Mutating a minibinder against an Acidobacteriota anti-sigma factor antagonist

The starting design was a helical, 93-residue minibinder set against a mostly helical face of an anti-sigma factor antagonist from Acidobacteriota. All structures and binding changes here were predicted by computer, and none was measured in the lab.

Target (possibly a single domain of the protein): MQKLSLEIRVSDDVTVVYCRGRIVYDEAATLSEKLAELLPHSRQVVLELSAVKMMDGAGLGELVLLLMWAQANQGTIMLAAPNPRVHELLKLTRLASVFEIHPRVEDAILALRGQLA

Starting binder: MKKKKKLKILIHLAYFFLPFFARNPKKKKKFNEAIKEFAKKNGIDEEEFGDELKELREIMTEEAEKAAKGDDDDYDEYLAKYADLQLELLELE

Co-folded model of the target and the binder:
Amino acid sequence: MQKLSLEIRVSDDVTVVYCRGRIVYDEAATLSEKLAELLPHSRQVVLELSAVKMMDGAGLGELVLLLMWAQANQGTIMLAAPNPRVHELLKLTRLASVFEIHPRVEDAILALRGQLA
Amino acid sequence: MKKKKKLKILIHLAYFFLPFFARNPKKKKKFNEAIKEFAKKNGIDEEEFGDELKELREIMTEEAEKAAKGDDDDYDEYLAKYADLQLELLELE
Repeated sequence: MQKLSLEIRVSDDVTVVYCRGRIVYDEAATLSEKLAELLPHSRQVVLELSAVKMMDGAGLGELVLLLMWAQANQGTIMLAAPNPRVHELLKLTRLASVFEIHPRVEDAILALRGQLA
Repeated sequence: MKKKKKLKILIHLAYFFLPFFARNPKKKKKFNEAIKEFAKKNGIDEEEFGDELKELREIMTEEAEKAAKGDDDDYDEYLAKYADLQLELLELE
């Protein structure tokens, strides 16, 4: 059973959260709780999704809540490196119209730093 | 205008996913409260959504509850059915 695990790396003003496993109903609160701890200290976040195998409606709903939080607190959350299935899900649900999604984490970091300038 | 349009899209997406928390009423209630607070903080009146969007949310809630009890195929069918409709109601291009 693949549970959600998170590895967090901070570089300058950007926090990268490497997600592994499943962002689904029973695991998505772990992501929200972890980000709630981080966001007061770093408002520039990339969620790296290359090791995320599955998302469901509750997981996608948690991503929407996180983006709402970021907008309300003048922070930014970008997505990076979703696999083809997860990327298709983000397109079908229209999250791709509100999230900035990059093929690589390095691209997302550059985009965040460009916004700071 | 472009910024407020994105915020309205976000609110509609949040309501689109709200029914998937039906099995956890406390979480669903907190999620719904977060949506309302977000709209209020951004000066977006829920009455601006109109009766058509309220009716659509009721229909989407019923269908999502059915999909939540079914398998993965029911979930994909739900997404295909309502995602494009939600964008059409927001007049998104």

The binder's first helix ran across the target, with Phe17 lying against the target's Gly57, Leu60, Gly61, Val64, Thr93 and Leu95. Its second helix lay along the target's Glu62, Leu65 and Met68, and its fourth reached the target's Arg94. Each step added mutations to the baseline, the best design up to that point.

The first step combined L13M, F17H and D84Y. Leu13 had touched the target's Arg94, Leu95 and Val98, Phe17 had covered the patch around the target's Gly61, and Asp84 had no steady contact. Together they probably impaired binding severely. No reliable pose emerged, perhaps because polar histidine suited that largely nonpolar patch poorly.

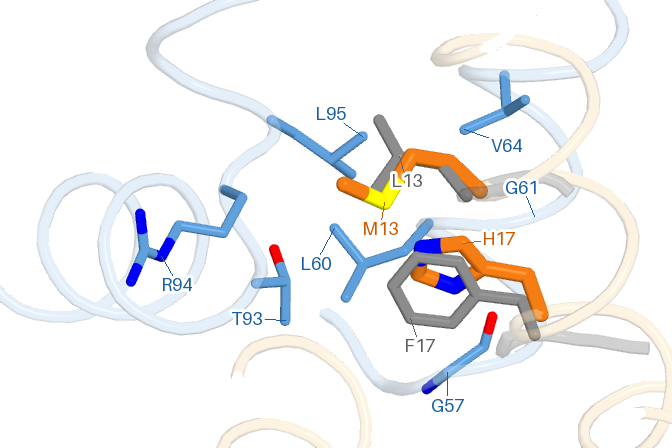
F17H and L13M by the target's Gly61, Val64 and Leu95, with old side chains gray, new ones orange and target residues blue. Throughout, dashed lines are the polar contacts of just the one model drawn; the text goes by what most predictions agree on, which may be fewer bonds.

Next came L10E, N24Q and D84S. Leu10 had rested on the target's Leu67 and Met68, and the loop residue Asn24 on its Tyr25, while Asp84 lacked a partner. Predicted binding deteriorated. The binder's placement became uncertain, and a charge against two hydrophobic side chains was a plausible cause.

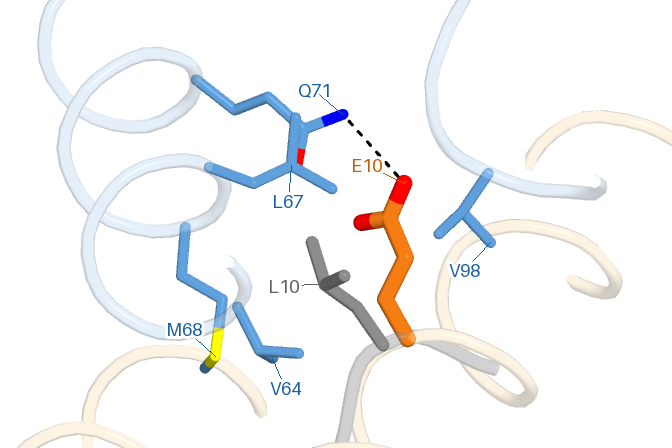
L10E near the target's Val64, Leu67 and Met68.

F17R, N24D, I35V and A83L followed. Besides Phe17 and Asn24, this changed Ile35, which met the target's Met68, and Ala83, which grazed its Leu92. Bearing these mutations, the binder was predicted to bind far less strongly. It found no dependable pose, possibly because burying arginine's charge in place of Phe17 was costly.

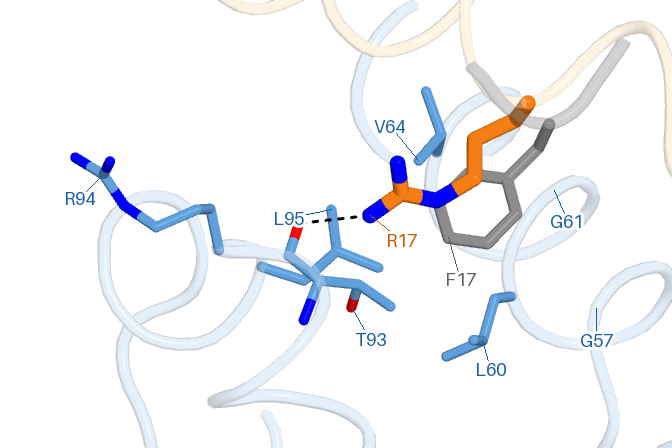
F17R among the target's Leu60, Val64 and Leu95.

The next step made A14L, F21M and F38E. Ala14 had brushed the target's Val64 and Met68, Phe21 had lain on its Ala58 and Glu62, and Phe38 on its Met68 and Gln71. The computed takeaway was that binding deteriorated. With the pose unresolved, the lost aromatic rings and crowding at position 14 were both possible explanations.

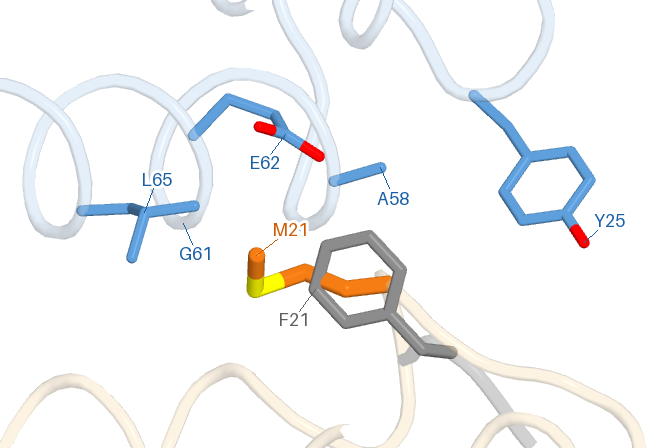
F21M beside the target's Ala58 and Glu62.

F20I, R57I and Y75L were then tried. Phe20 had covered the target's Gly57, while the binder's Arg57 and Tyr75 had no lasting contacts. Adding these mutations was expected to make binding much weaker. No clear pose remained. Glycine leaves backbone exposed, and a flat ring may have covered it better than branched isoleucine.

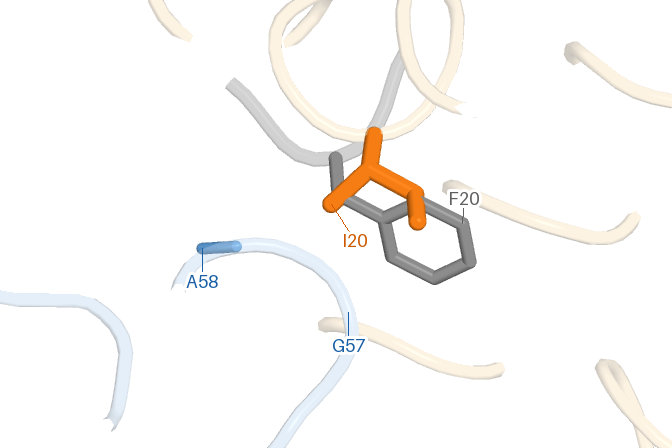
F20I over the target's Gly57 and Ala58.

K6Q, L10A, F17P and F20L all fell in the first helix. Lys6 had hydrogen-bonded to the backbone of the target's Val98, and the other three had formed a nonpolar stripe from the target's Met68 to its Gly57. The set probably impaired binding greatly. The complex could not be placed reliably, likely because the stripe lost bulk and proline disrupts helices.

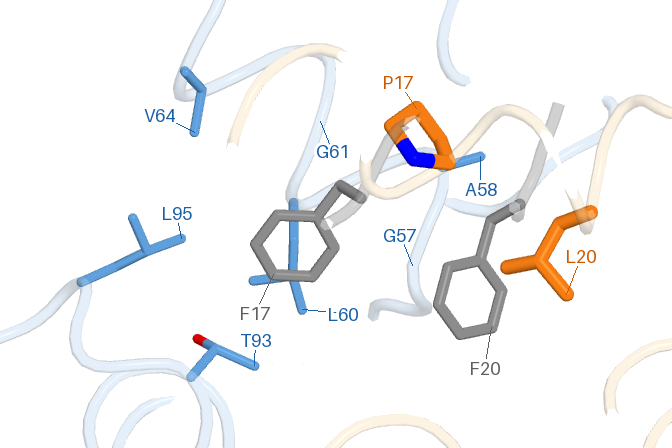
F17P and F20L facing the target's Gly57, Gly61 and Val64.

Another step brought F17D, R23L, K27V and I35V. Along with Phe17 and Ile35, it replaced Arg23, which skimmed the target's Tyr25, and Lys27, which formed a salt bridge with its Glu62. Modelled binding deteriorated sharply. No trustworthy pose was found. Aspartate would have put charge on the nonpolar patch, and valine could not keep the salt bridge.

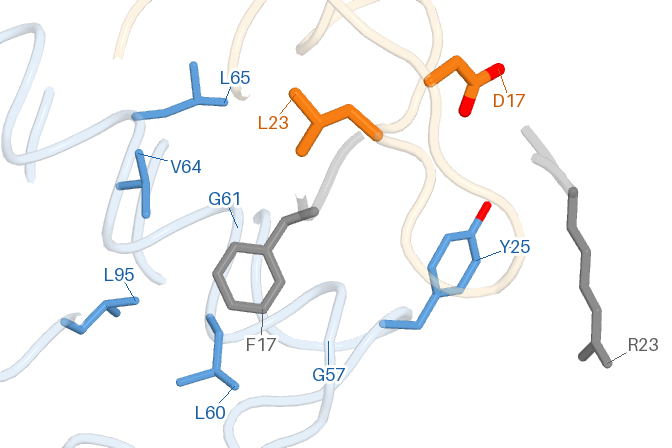
F17D and R23L, laid onto the earlier design's pose, near the target's Tyr25, Gly61 and Val64.

A14V, F21Y, A83V and L87A came next. Both alanines had only grazed the target, Phe21 had met its Ala58 and Glu62, and Leu87 had leaned on its Arg94. With these mutations, the binder was predicted to bind much less strongly. The pose was uncertain and the cause unclear, though three of the changes added bulk near the interface.

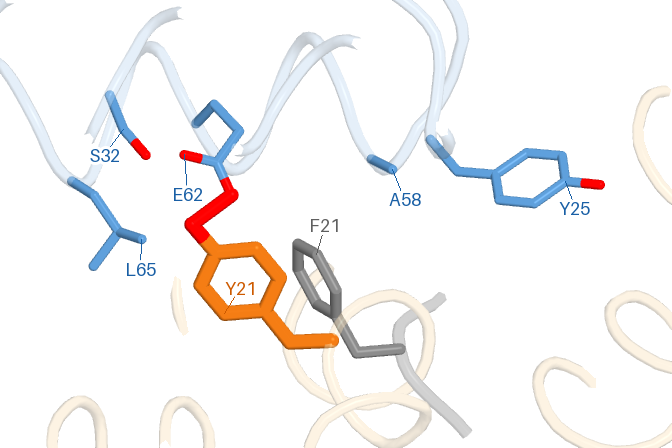
F21Y near the target's Tyr25, Ala58 and Glu62.

The following step made R23K, K81G and D84K. Of the old residues, only Arg23 had reached the target, lightly, at Tyr25. The takeaway was that predicted binding held about steady, and the baseline stayed. Lys23 still skimmed that tyrosine, and the other two made no steady contact, which may explain the tolerance. Phe20 gained the target's Ala58, while Lys6 lost its hydrogen bond.

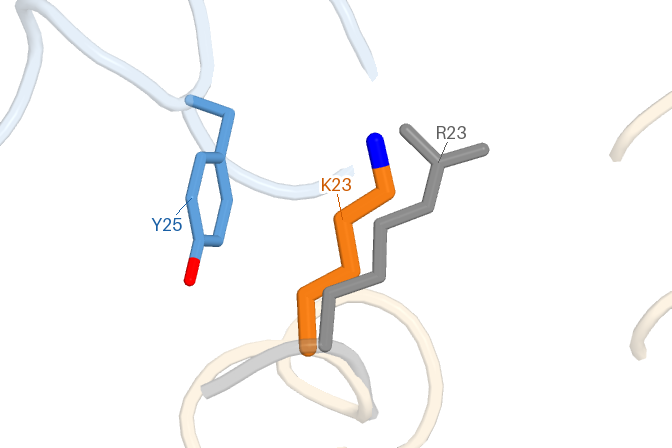
R23K beside the target's Tyr25.

F20R, A83L and L87D altered residues that had touched the target's Gly57, Leu92 (faintly) and Arg94, respectively. Adding them was expected to make binding weaker. Arg20 still lay on the target's Gly57, Leu83 reached its Thr93 and Arg94, and Asp87 formed a salt bridge with that arginine, which Leu13 no longer touched. These gains may not have repaid the loss of two hydrophobic side chains.

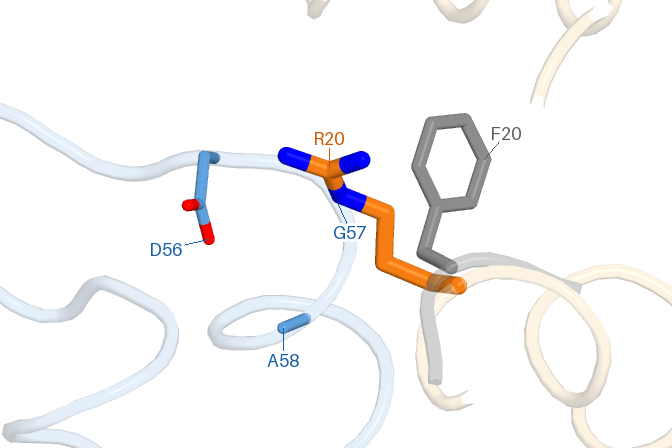
F20R by the target's Asp56, Gly57 and Ala58.

L7F, L10M, F17L and I35M swapped hydrophobic residues for others. Leu7 had brushed the target's Gln71, Leu10 and Ile35 had shared its Met68, and Phe17 had covered the central patch. The combination probably impaired binding severely. No convincing pose survived, suggesting that shape mattered here as well as hydrophobicity.

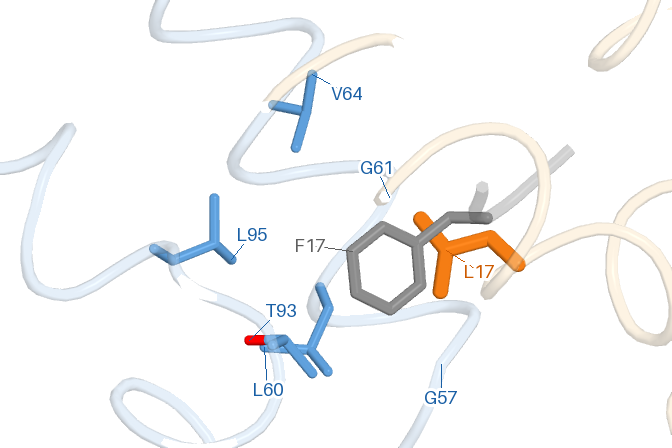
F17L against the target's Leu60, Gly61, Val64 and Leu95.

Then came A14G, K27R and Y75L. Ala14 had lightly touched the target's Val64 and Met68, Lys27 had paired with its Glu62, and Tyr75 had no steady partner. Predicted binding improved, and this became the baseline. Arg27 kept the salt bridge and added the target's Ala29, Leu75 met its Asp56, and Gly14 grazed only its Val64. The added contacts may have outweighed the loss of Lys6's hydrogen bond, Leu10's contact with the target's Met68 and Leu13's with its Arg94. Y75L had also accompanied F20I and R57I, so those now looked likelier causes of that earlier drop.

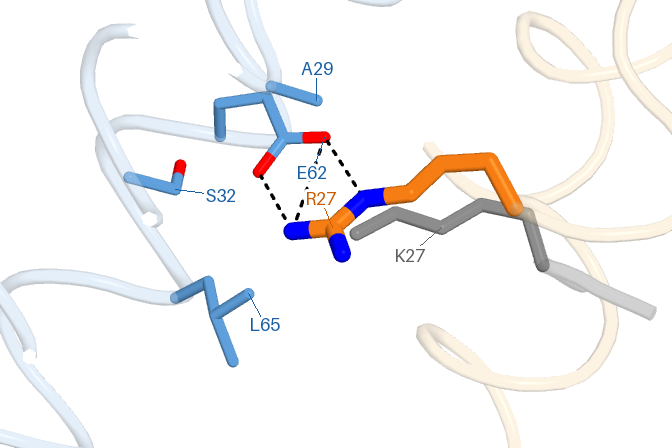
K27R near the target's Ala29 and Glu62.

L7G, F20Y and D84I were made on this baseline, where Leu7 rested on the target's Gln71, Phe20 on its Gly57, and Asp84 formed a salt bridge with its Arg94. Bearing them, the binder was predicted to bind less strongly. Tyr20 covered the target's Gly57 and Ala58, but Gly7 and Ile84 made no steady contact. Those losses probably outweighed gains elsewhere, including a backbone hydrogen bond from Asn24 to the target's Tyr25.

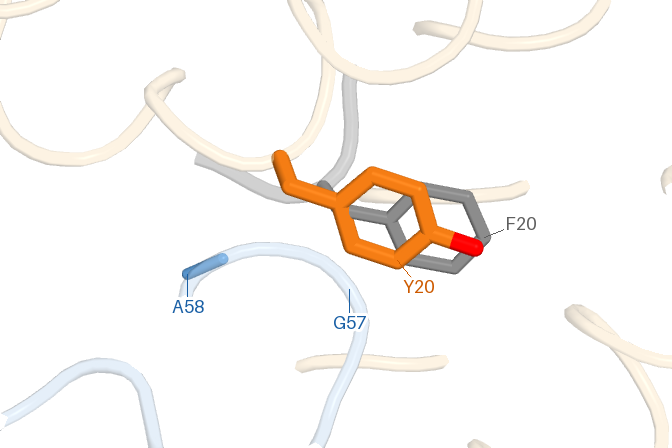
F20Y over the target's Gly57 and Ala58.

The next step tried I9L, R27E and D76N. Ile9 had grazed the target's Val98, while Arg27 and Asp76 had formed salt bridges with its Glu62 and Arg85. The modelled takeaway was that binding deteriorated. Leu9 sat more fully on the target's Val98, but Glu27 brought a like charge close to its Glu62, and Asn76 only brushed its Arg85 and Leu89. Losing the charge pairs was the likely cost.

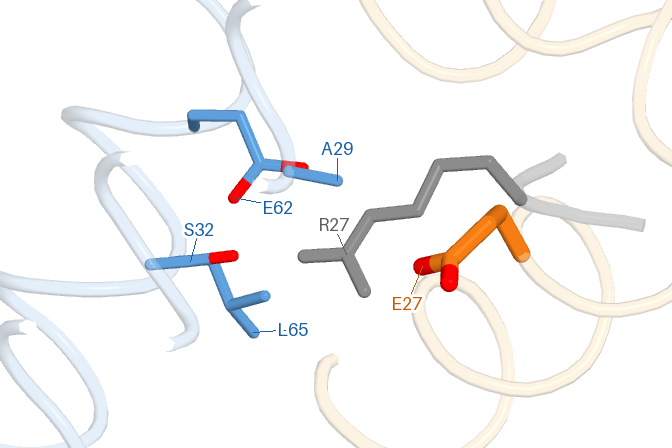
R27E near the target's Ala29 and Glu62.

I9T, F31H, Y78F and E91D followed. Ile9 had skimmed the target's Val98 and Phe31 had lain on its Gly61 and Leu65, while Tyr78 and Glu91 had no steady contacts. Adding these mutations was expected to make binding tighter, and they joined the baseline. His31 hydrogen-bonded to the target's Glu62 while still touching its Leu65, Asp91 paired with its Arg94, and Thr9 settled on its Val98. Phe78 stayed clear, and Leu10 and Leu13 gained hydrophobic contacts. The new polar pairings plausibly helped, though neither was tested alone.

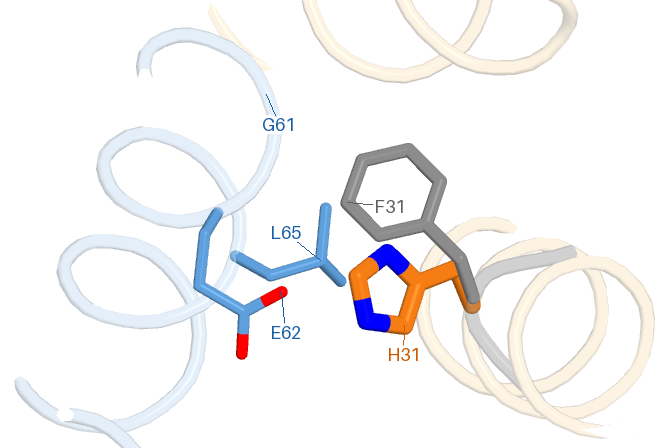
F31H beside the target's Gly61, Glu62 and Leu65.

Another step combined I11M, F20N, H31N and A83S. Ile11 and Ala83 had grazed the target's Met68 and Leu92, Phe20 had covered its Gly57 and Ala58, and His31 had engaged its Glu62 and Leu65. The set probably impaired binding greatly. Met11 and Ser83 kept the faint contacts, but Asn20 lost steady contact and Asn31 merely brushed the target's Leu65. Leu18 gained contacts, while Phe17 slipped off the target's Val64 and Leu95, suggesting that the two rings had helped seat the binder.

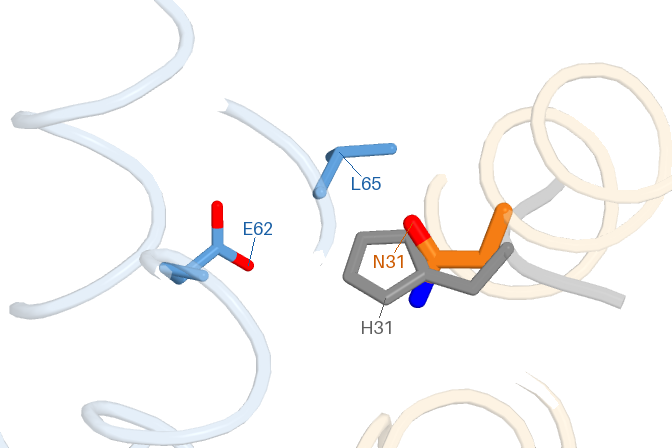
H31N near the target's Glu62 and Leu65.

K6M, L10F, F17N and K41L came next. Lys6 had touched the target's Val98, Leu10 its Val64, Leu67 and Met68, and Phe17 the central patch, while Lys41 had grazed its Ala72. Computed binding deteriorated steeply. The pose became unreliable, perhaps because small, polar asparagine left the patch uncovered.

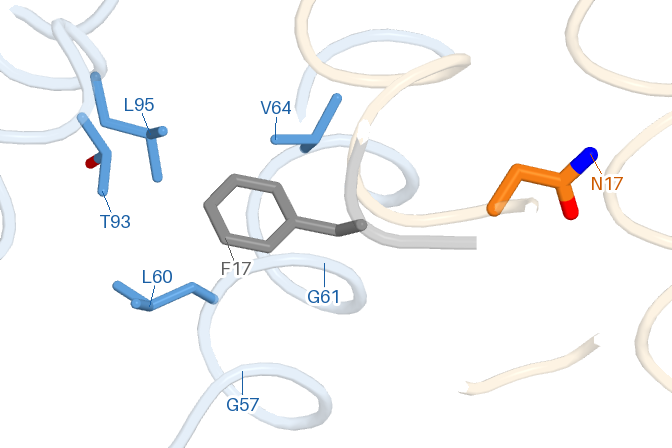
F17N, laid onto the earlier design's pose, among the target's Leu60, Val64 and Leu95.

K6M was also tried with I11R, R23Y and N24Y. Lys6 had met the target's Val98 and Ile11 had skimmed its Met68. Arg23 had rested on the target's Tyr25 and made a backbone hydrogen bond to it, with Asn24 just touching the same residue. Bearing these mutations, the binder was predicted to bind far less strongly. No settled pose showed why, though two tyrosines may have crowded the loop.

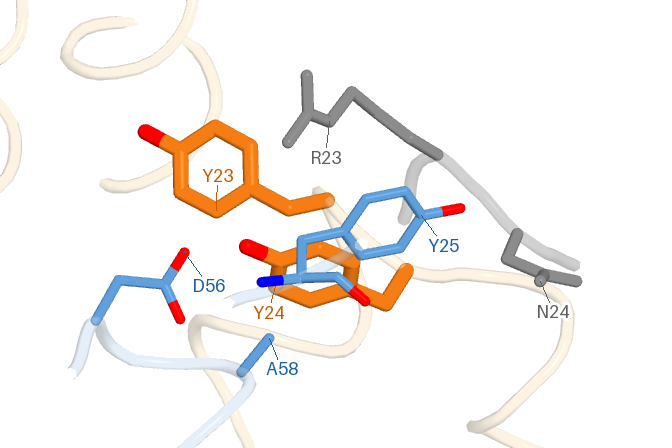
N24Y and R23Y, laid onto the earlier design's pose, near the target's Tyr25, Asp56 and Ala58.

The best design overall carried I9T, A14G, K27R, F31H, Y75L, Y78F and E91D. Its interface was modelled with confidence, and it was predicted to bind far better than the start.

Final binder: MKKKKKLKTLIHLGYFFLPFFARNPKRKKKHNEAIKEFAKKNGIDEEEFGDELKELREIMTEEAEKAAKGDDDDLDEFLAKYADLQLELLDLE

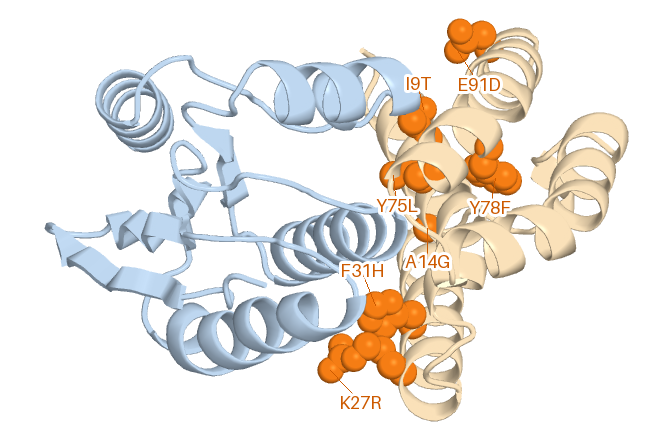
The final complex, with the target pale blue, the binder pale orange and side chains that differ from the start as orange spheres.

For this target, the predictions favored a nonpolar core ringed by matched polar groups, although mutations always came in sets and individual roles were inferred. The core was the binder's Phe17, spanning the target's Gly57, Leu60, Gly61, Val64, Thr93 and Leu95. Every set that replaced it, even with leucine, fared far worse. Around it, the predictions favored Phe20 and Phe21 over the target's Gly57 to Glu62, Leu10 and Leu13 by its Val64, and Ile35 and Phe38 on its Met68.

At the rim, the favored binder had Arg27 and His31 facing the target's Glu62, Asp76 and Asp91 facing its Arg85 and Arg94, and Leu75 and Leu87 resting on its Asp56 and Arg94. The predictions argued against charge or proline in the core, bulk at binder position 14, loss of the rings at positions 20 and 31, and an acid at position 27 beside the target's Glu62.